# Editing an antibody against a helix-turn-helix protein

The target was a helix-turn-helix protein from Pseudomonadaceae, possibly a single domain of it, and the binder was an antibody Fv. All structures and binding outcomes here were computed, and none was measured.

Target sequence: MTDVTAGSVWQVDIAQLKLANATMRLANQALASDDDAVLSALGFSLAHIRELRRKGGFRSSSIAQNTRTINSLQIKEPAHAH

Starting design: VH: QVQLQESGPGLVKPSETLSLTCTVSGFSISDDDWHWVRQAPGKGLEWLGVIDDDGFPYYNTPFTSRLTISVDTSKNQFSLKLSSVTAADTAVYYCAREYQEGFDHWGQGTLVTVSS VL: EIVLTQSPDFQSVTPKEKVTITCRASQSVESLLHWYQQKPDQSPKLLIKHASTLHSGIPSRFSGSGSGTDFTLTINSLEAEDAATYYCQQHYFFPVTFGQGTKLEIK

Co-folded model of the target and the binder:
């Protein structure tokens, strides 16, 4: 548990999933424009950048899965913290 | 070169199941997200759904009860089945590959007519 | 669902002129908007990805701009082979949606 004081466990999960989605979207935009400086700034190694280019970036289905999980947690009232 | 080719019957009777297969060559189907899009004659493009590299499908809302998308990695193919068809399902059906979130390769398209 | 509204629906254009097509999203799609060209009896062809990035092999007379809700496809110095229908597409939220299309004809 990295930070219960930042909110409920469900609010931490939502924030982490939103951050993961934002990171993947920004990486995909940088890949599409061949901007390795942005990818390096996000923390991706040259080997990882090369692999992402080969695969065409992070998959939209992974982003969609995170979004569905976020929406599910929000519908359950994420304020159900201990 | 990545190439996509739709195949299946061009005529389907109302209430029956429309069944199409997209054959992928030049690339492994297990590496990407694969989409189905259709276009009724004289109309715009309508997204039907996607299947991901784990074989999990996502469907456009109006089709969730009628549409099945599946993958056969041994044949490098993915498929569409649309049950209970009506004349409103008459369209050109395209398969497409997603790369960098855009659809960079499309099949040639196949016309499916729903008619008695 | 995100609705994309293109303008105009139809335009008849003289060669060598500049053409502007707009796409408005019903809510923000950030930069995850793509443009496609479709010629009669052909499949769509990707032109612009991520609002402004020209896809490989597409002529430089095509360009895209915008973010959020308002996007523009521009064709500088239209050529005869550019007669086609143009679609915007958002991939920010499922379901993926397309604009209704803009048909360009050559005078």
């Amino acid at each position: 548990m990295t930070d219960v004081t930042a909110g409920s466990v469900w609010q931490v999960d939502i924030a982490q999933l939103k951050l993961a989605n934002a990171t993947m979207r920004l990486a995909n935009q940088a890949l599409a424009s061949d901007d390795d400086a942005v990818l390096s700034a996000l923390g991706f190694s040259l080997a990882h950048i090369r692999e992402l280019r080969r695969k065409g970036g992070f998959r939209s289905s992974s982003i969609a899965q995170n979004t569905r999980t976020i929406n599910s947690l929000q519908i359950k009232e994420p304020a159900h913290a201990h | 070169q990545v190439q996509l080719q739709e195949s299946g019957p061009g005529l389907v009777k109302p209430s029956e199941t429309l069944s199409l297969t997209c054959t992928v060559s030049g690339f492994s189907i297990s590496d990407d997200d694969w989409h189905w899009v259709r276009q009724a004659p004289g109309k715009g493009l309508e997204w039907l759904g996607v299947i991901d590299d784990d074989g999990f499908p996502y469907y456009n809302t109006p089709f969730t009860s009628r549409l099945t998308i599946s993958v056969d990695t041994s044949k490098n193919q993915f498929s569409l089945k649309l049950s209970s068809v009506t004349a409103a399902d008459t369209a050109v059906y395209y398969c497409a590959r997603e790369y960098q979130e855009g659809f960079d390769h499309w099949g040639q398209g196949t016309l499916v007519t729903v008619s008695s | 669902e995100i609705v994309l509204t293109q303008s105009p629906d139809f335009q008849s254009v003289t060669p060598k002129e500049k053409v502007t097509i707009t796409c408005r999203a019903s809510q923000s799609v950030e930069s995850l908007l793509h443009w496609y060209q479709q010629k009669p009896d052909q499949s769509p062809k990707l032109l612009i990805k991520h609002a402004s990035t020209l896809h490989s092999g597409i002529p430089s007379r095509f360009s895209g701009s915008g973010s959020g809700t308002d996007f523009t496809l521009t064709i500088n110095s239209l050529e005869a082979e550019d007669a086609a229908t143009y679609y915007c597409q958002q991939h920010y939220f499922f379901p993926v949606t397309f604009g209704q299309g803009t048909k360009l004809e050559i005078k």

Residues are numbered sequentially along each chain, without an antibody numbering scheme. Binder residues are labelled heavy or light, and all others belong to the target.

The starting design sat over the target loop from Gly56 to Arg59 and the nearby helices. Heavy Asp33 hydrogen-bonded to Ser60 and Ser61, heavy Glu98 and light His91 also bonded to Ser60, and heavy Asp53 formed a salt bridge with Arg59. CDR-H3 reached from the loop to Asn28 and Ala32, while CDR-L3 rested against Arg25 and Ala64. Each design was built from the best so far, the current lead, and compared with it.

Design 1. Heavy Asp33 to Ser came with light Leu32 to Glu. The aspartate, in CDR-H1, lay against Arg59 beside the two serines, while the CDR-L1 leucine only grazed Arg25. On a quick pass, the pair seemed to hurt predicted binding. The complex could not be modelled reliably, so neither edit could be singled out, and both were dropped.

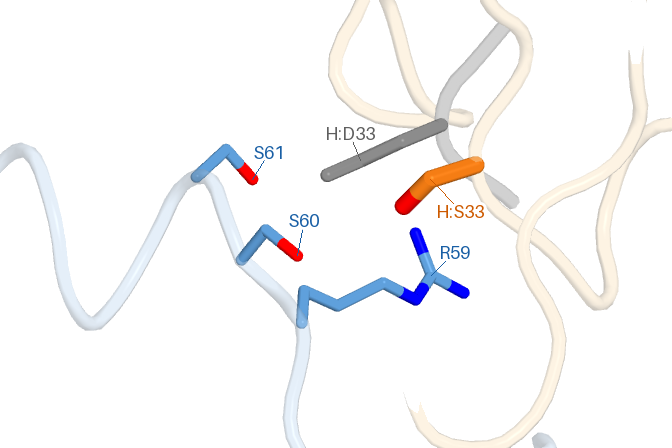
Heavy Asp33 to Ser, with the old side chain in gray, the new one in orange and target Arg59, Ser60 and Ser61 in blue. These views use one predicted model apiece and draw its polar contacts as dashes; some don't hold up in repeat predictions, and the text doesn't count them.

Design 2. Heavy Asp33 to Asn, on its own, gave the serines a neutral partner of similar shape. The edit was predicted to make the antibody a less potent binder than the current lead, which stayed in place. No dependable pose emerged, but with size nearly unchanged, the carboxylate itself probably mattered.

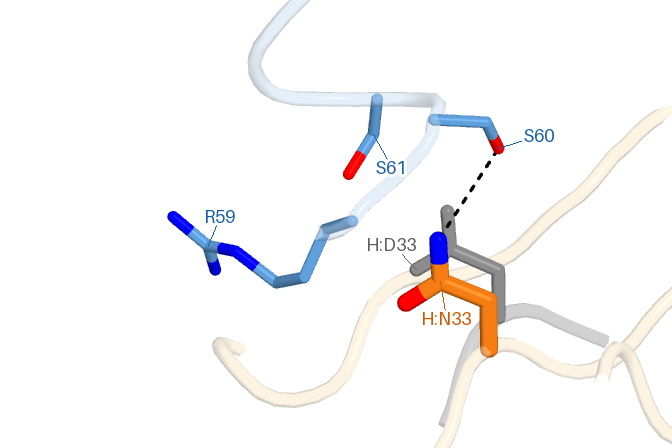
Heavy Asp33 to Asn beside target Arg59, Ser60 and Ser61.

Design 3. Heavy Gln100 to Ile changed a CDR-H3 residue that touched Ala32 and Gly56 and shared a backbone hydrogen bond with the glycine. For predicted binding, the edit was beneficial. Isoleucine kept those contacts and added Asn28 and Leu31, probably because a branched, nonpolar side chain suited the patch around Leu31 and Ala32. This became the current lead.

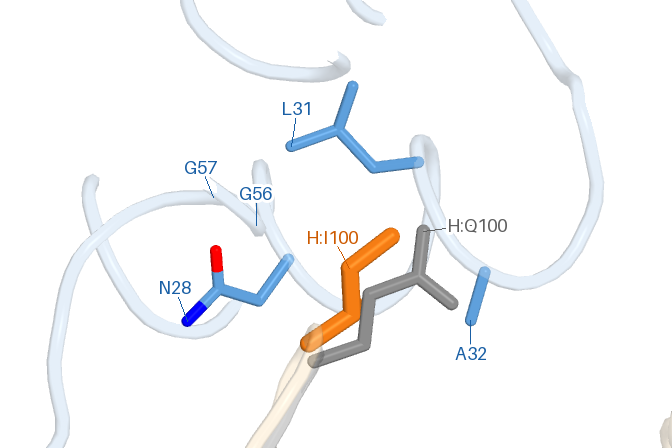
Heavy Gln100 to Ile among target Asn28, Leu31, Ala32 and Gly56.

Design 4. Heavy Asp52 to Asn and heavy Tyr58 to Leu both fell in CDR-H2. The aspartate had only brushed Ser61. The tyrosine had leaned on Ser61 and Arg68 and hydrogen-bonded to Gln65 and the Ser61 backbone. Binding was computed for the pair, which helped it. Asparagine gained a hydrogen bond to Ser61, while leucine kept the packing without the tyrosine's bonds. Nearby, heavy Asp33 gained a bond to the Ser60 backbone, and Arg59 traded contacts with heavy Asp31 and heavy Asp53 for a salt bridge with heavy Asp54. Better bonding around the serines may explain the gain, though neither edit was tested alone. Both were kept.

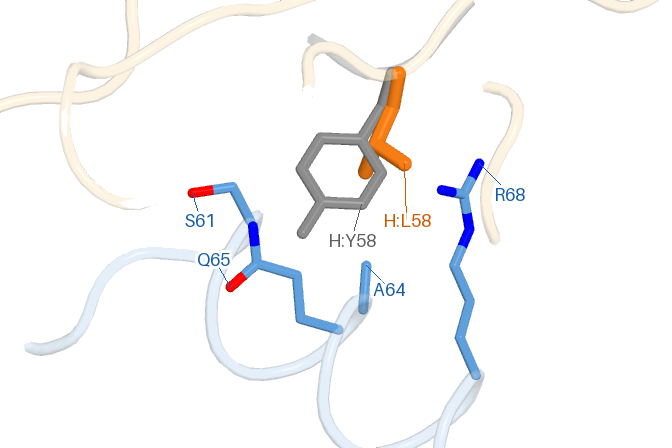
Heavy Tyr58 to Leu near target Ser61, Ala64, Gln65 and Arg68.

Design 5. Heavy Asp33 to Asn was tried on this new background, where the aspartate touched Arg59 and bonded to the side chains and backbones of both serines. When it came to this edit, modelled binding got far worse. Asparagine held only a bond to Ser60, and heavy Asp54 lost its salt bridge, although light His91 gained contact with Ser60. An amide replaces one acceptor oxygen with a donor and removes the charge near Arg59, which probably unravelled the network. The edit was dropped.

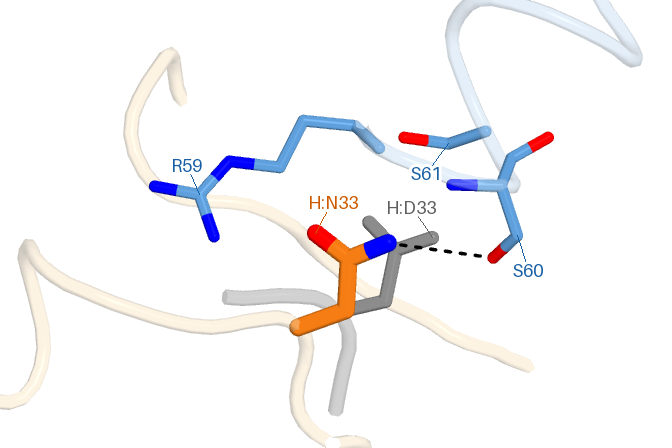
Heavy Asp33 to Asn with target Arg59, Ser60 and Ser61.

Design 6. Heavy Asp53 to Phe accompanied heavy Leu58 to Ser. In the current lead, the aspartate hardly reached Arg59, and the leucine sat against Ser61 and Arg68. At a glance, the prediction was that the pair hurt binding. Phenylalanine made little contact, and serine exchanged the packing for a hydrogen bond to Arg68. Heavy Asp31 regained a backbone bond to Arg59, but heavy Asp54 lost its salt bridge and heavy Glu101 its bond to Asn28. The losses apparently outweighed the gains, and neither edit was kept.

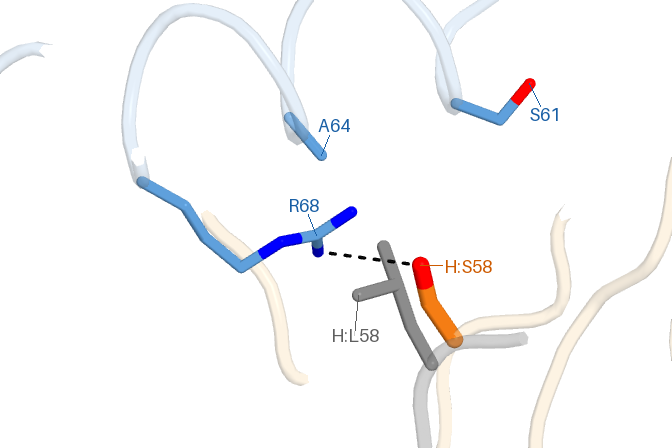
Heavy Leu58 to Ser near target Ser61, Ala64 and Arg68.

Design 7. Heavy Asp33 to Trp replaced the serines' partner, and heavy Tyr99 to Thr replaced a CDR-H3 residue that touched Gly56 and bonded to the Arg53 backbone. Together they were expected to leave the antibody far less potent at binding than the current lead. The variant could not be placed with confidence and was set aside. Tryptophan may have been too bulky for that polar site, but losing the tyrosine could also have contributed.

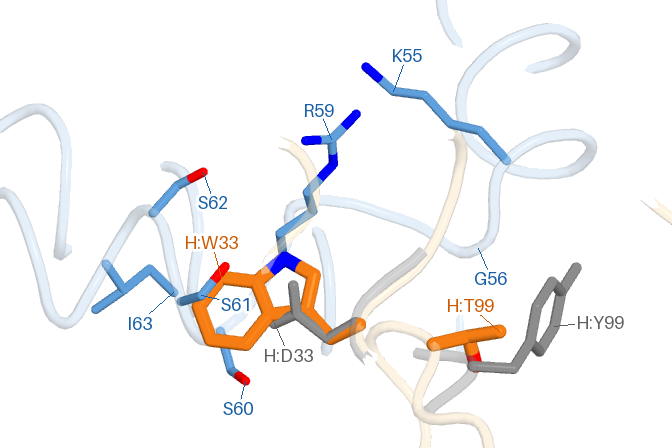
Heavy Asp33 to Trp and heavy Tyr99 to Thr, overlaid on the earlier design's pose, near target Lys55, Gly56 and Arg59 through Ile63.

Design 8. Light Tyr92 to Val shortened a CDR-L3 residue that lay against Arg25 and bonded to it through its own backbone. For computed binding, this was detrimental. The backbone bond survived, but the packing disappeared, as did a bond from heavy Asp33 to Ser60. An aromatic ring probably offered the arginine a broad face that valine lacked. The tyrosine stayed.

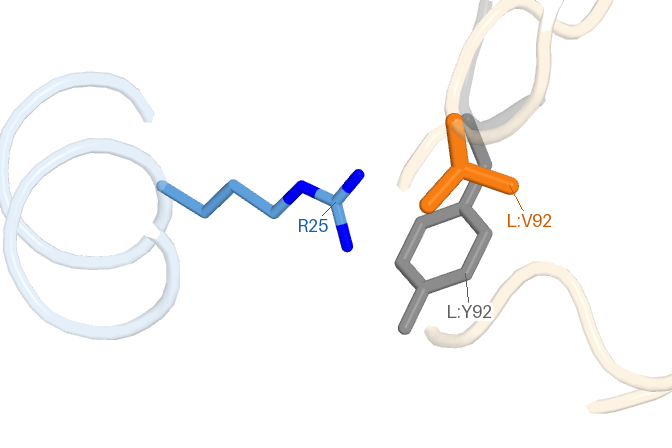
Light Tyr92 to Val beside target Arg25.

Design 9. Heavy Gly102 to Tyr was paired with light Tyr92 to Trp. The CDR-H3 glycine had no consistent target contact, while the light-chain tyrosine met Arg25. Binding was modelled for the combination, which improved it. Tryptophan kept both interactions with Arg25, heavy Tyr102 made no lasting contact, and heavy Glu98 gained a bond to the Ser60 backbone. The larger ring may have covered the arginine better, or heavy Tyr102 may have steadied its loop. Both edits joined the current lead.

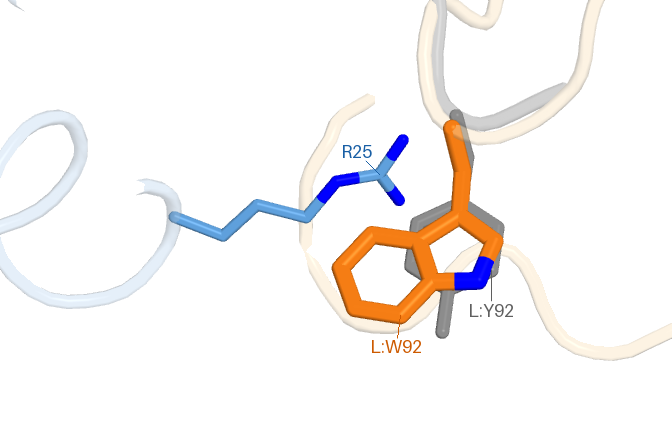
Light Tyr92 to Trp beside target Arg25.

Design 10. Heavy Asp31 to Glu and heavy Asp32 to Glu lengthened neighbouring CDR-H1 acids. The first had formed a salt bridge with Arg54 and touched Lys55, while the second had skimmed Lys55, Gly56 and Arg59. With these edits, predicted binding stayed about where it was. Heavy Glu31 kept the bridge but lost Lys55, and heavy Glu32 bonded to the Gly56 backbone, perhaps an even trade. The current lead was unchanged.

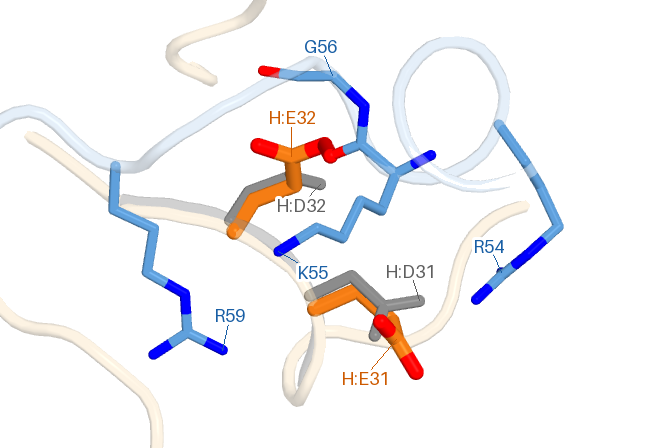
Heavy Asp31 to Glu and heavy Asp32 to Glu near target Arg54, Lys55, Gly56 and Arg59.

Design 11. Heavy Glu101 to Met came with light Trp92 to Tyr. The CDR-H3 glutamate had touched and hydrogen-bonded to Asn28, and the tryptophan had covered Arg25. In brief, the pair seemed to hurt modelled binding. Methionine touched Asn28, Ser60 and Ile63 but lost the bond, tyrosine kept the Arg25 contacts, and the light chain gained packing elsewhere. Extra contact may not have repaid the lost polar interaction, though the smaller ring could share the blame. Both edits were dropped.

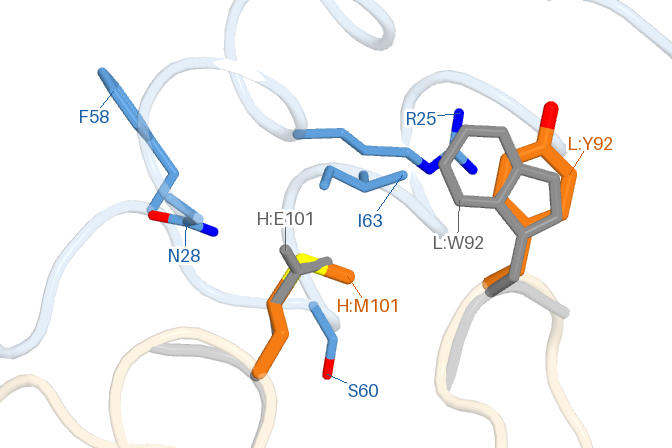
Heavy Glu101 to Met and light Trp92 to Tyr near target Arg25, Asn28, Ser60 and Ile63.

Design 12. Heavy Asp33 to Gln and heavy Glu101 to Tyr removed the acids bonded to the serines and to Asn28, respectively. The prediction was a far less potent binder than the current lead, and neither edit was kept. There was no trustworthy pose to explain why, but losing both charges while adding bulk plausibly disturbed these polar sites.

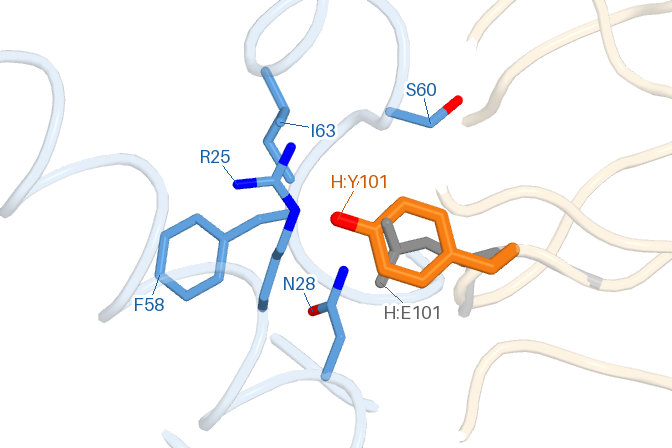
Heavy Glu101 to Tyr among target Arg25, Asn28, Phe58, Ser60 and Ile63.

Design 13. Heavy Asp32 to Tyr was combined with heavy Leu58 to Tyr, which restored that starting residue. The aspartate had only skirted Lys55, Gly56 and Arg59, and the leucine by now made just glancing contact with Ser61, Ala64 and Arg68. For predicted binding, the pair was beneficial. Heavy Tyr32 lay along Lys55 and bonded to the Arg54 backbone, while heavy Tyr58 rested on Arg68. Heavy Ser30 gained a backbone bond to Arg59 and heavy Glu98 settled against Ser60, though heavy Asp33 lost its packing against Ser61. The longer rings probably bridged gaps, and both were carried forward.

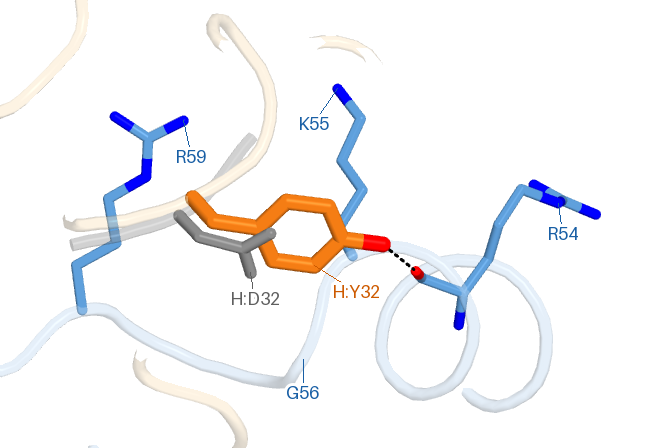
Heavy Asp32 to Tyr near target Arg54, Lys55, Gly56 and Arg59.

Design 14. Heavy Asp53 to Met and heavy Phe56 to Tyr altered CDR-H2, where the aspartate had a salt bridge with Arg59 and the phenylalanine brushed Gln65 and Arg68. Binding was computed for the pair, which neither clearly helped nor hurt. Both new residues made only faint contact. The lost bridge had come and gone in earlier leads, so it may have contributed little. The edits were not adopted.

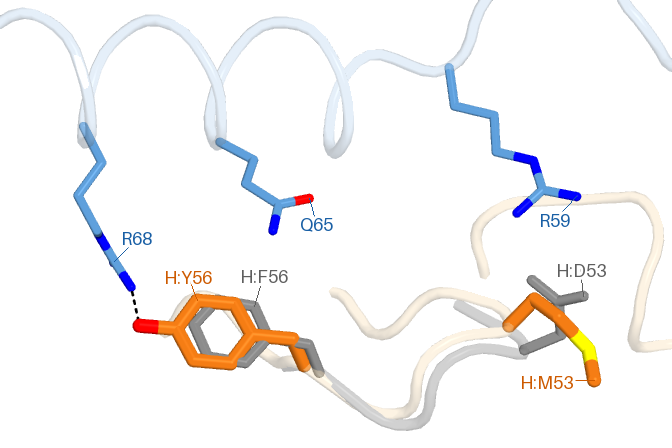
Heavy Phe56 to Tyr and heavy Asp53 to Met near target Arg59, Gln65 and Arg68.

Design 15. Heavy Asp33 to Lys came with light Phe94 to Tyr. The aspartate had touched Arg59 and bonded to Ser61, and the CDR-L3 phenylalanine had rested on Ser60 and Ala64. Here, predicted binding got far worse, and the current lead stood. No reliable pose was found. A positive charge beside Arg59 was the likely problem, although the light-chain edit was never tested separately.

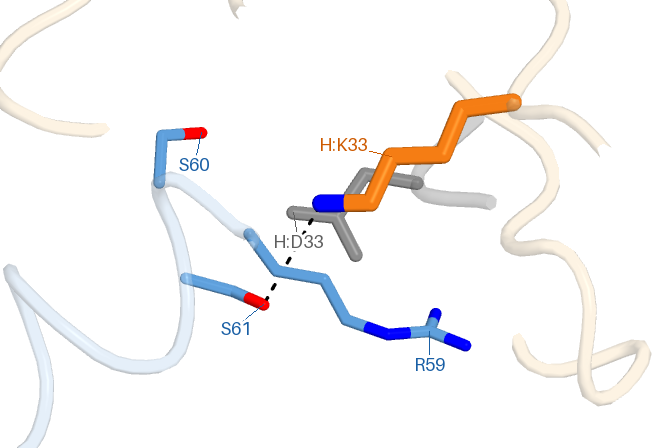
Heavy Asp33 to Lys beside target Arg59, Ser60 and Ser61.

Design 13 was the best overall, with a confidently modelled interface and far better predicted binding than the start. It carried heavy Asp32 to Tyr, heavy Asp52 to Asn, heavy Gln100 to Ile, heavy Gly102 to Tyr and light Tyr92 to Trp.

Final design: VH: QVQLQESGPGLVKPSETLSLTCTVSGFSISDYDWHWVRQAPGKGLEWLGVINDDGFPYYNTPFTSRLTISVDTSKNQFSLKLSSVTAADTAVYYCAREYIEYFDHWGQGTLVTVSS VL: EIVLTQSPDFQSVTPKEKVTITCRASQSVESLLHWYQQKPDQSPKLLIKHASTLHSGIPSRFSGSGSGTDFTLTINSLEAEDAATYYCQQHWFFPVTFGQGTKLEIK

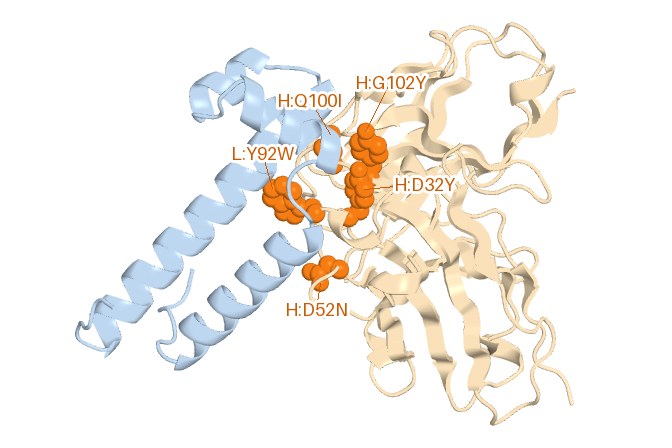
The whole final complex, with the target in pale blue, the binder in pale orange and side chains that differ from the start as orange spheres.

For this target, the predictions favored a polar centre around Arg59, Ser60 and Ser61, built on heavy Asp33 with hydrogen bonds from heavy Asn52, heavy Glu98 and light His91. Around it, they favored nonpolar heavy Ile100 against Leu31 and Ala32, and an aromatic ring at light position 92 against Arg25. Evidence from paired edits also supported tyrosines at heavy positions 32, 58 and 102, and keeping heavy Glu101 beside Asn28. Heavy positions 31, 53 and 56 appeared more tolerant.

The predictions argued against shrinking light position 92 and, less certainly, against serine at heavy position 58. Above all, they argued against replacing heavy Asp33: every design that did so fared worse, even with a residue as similar as asparagine.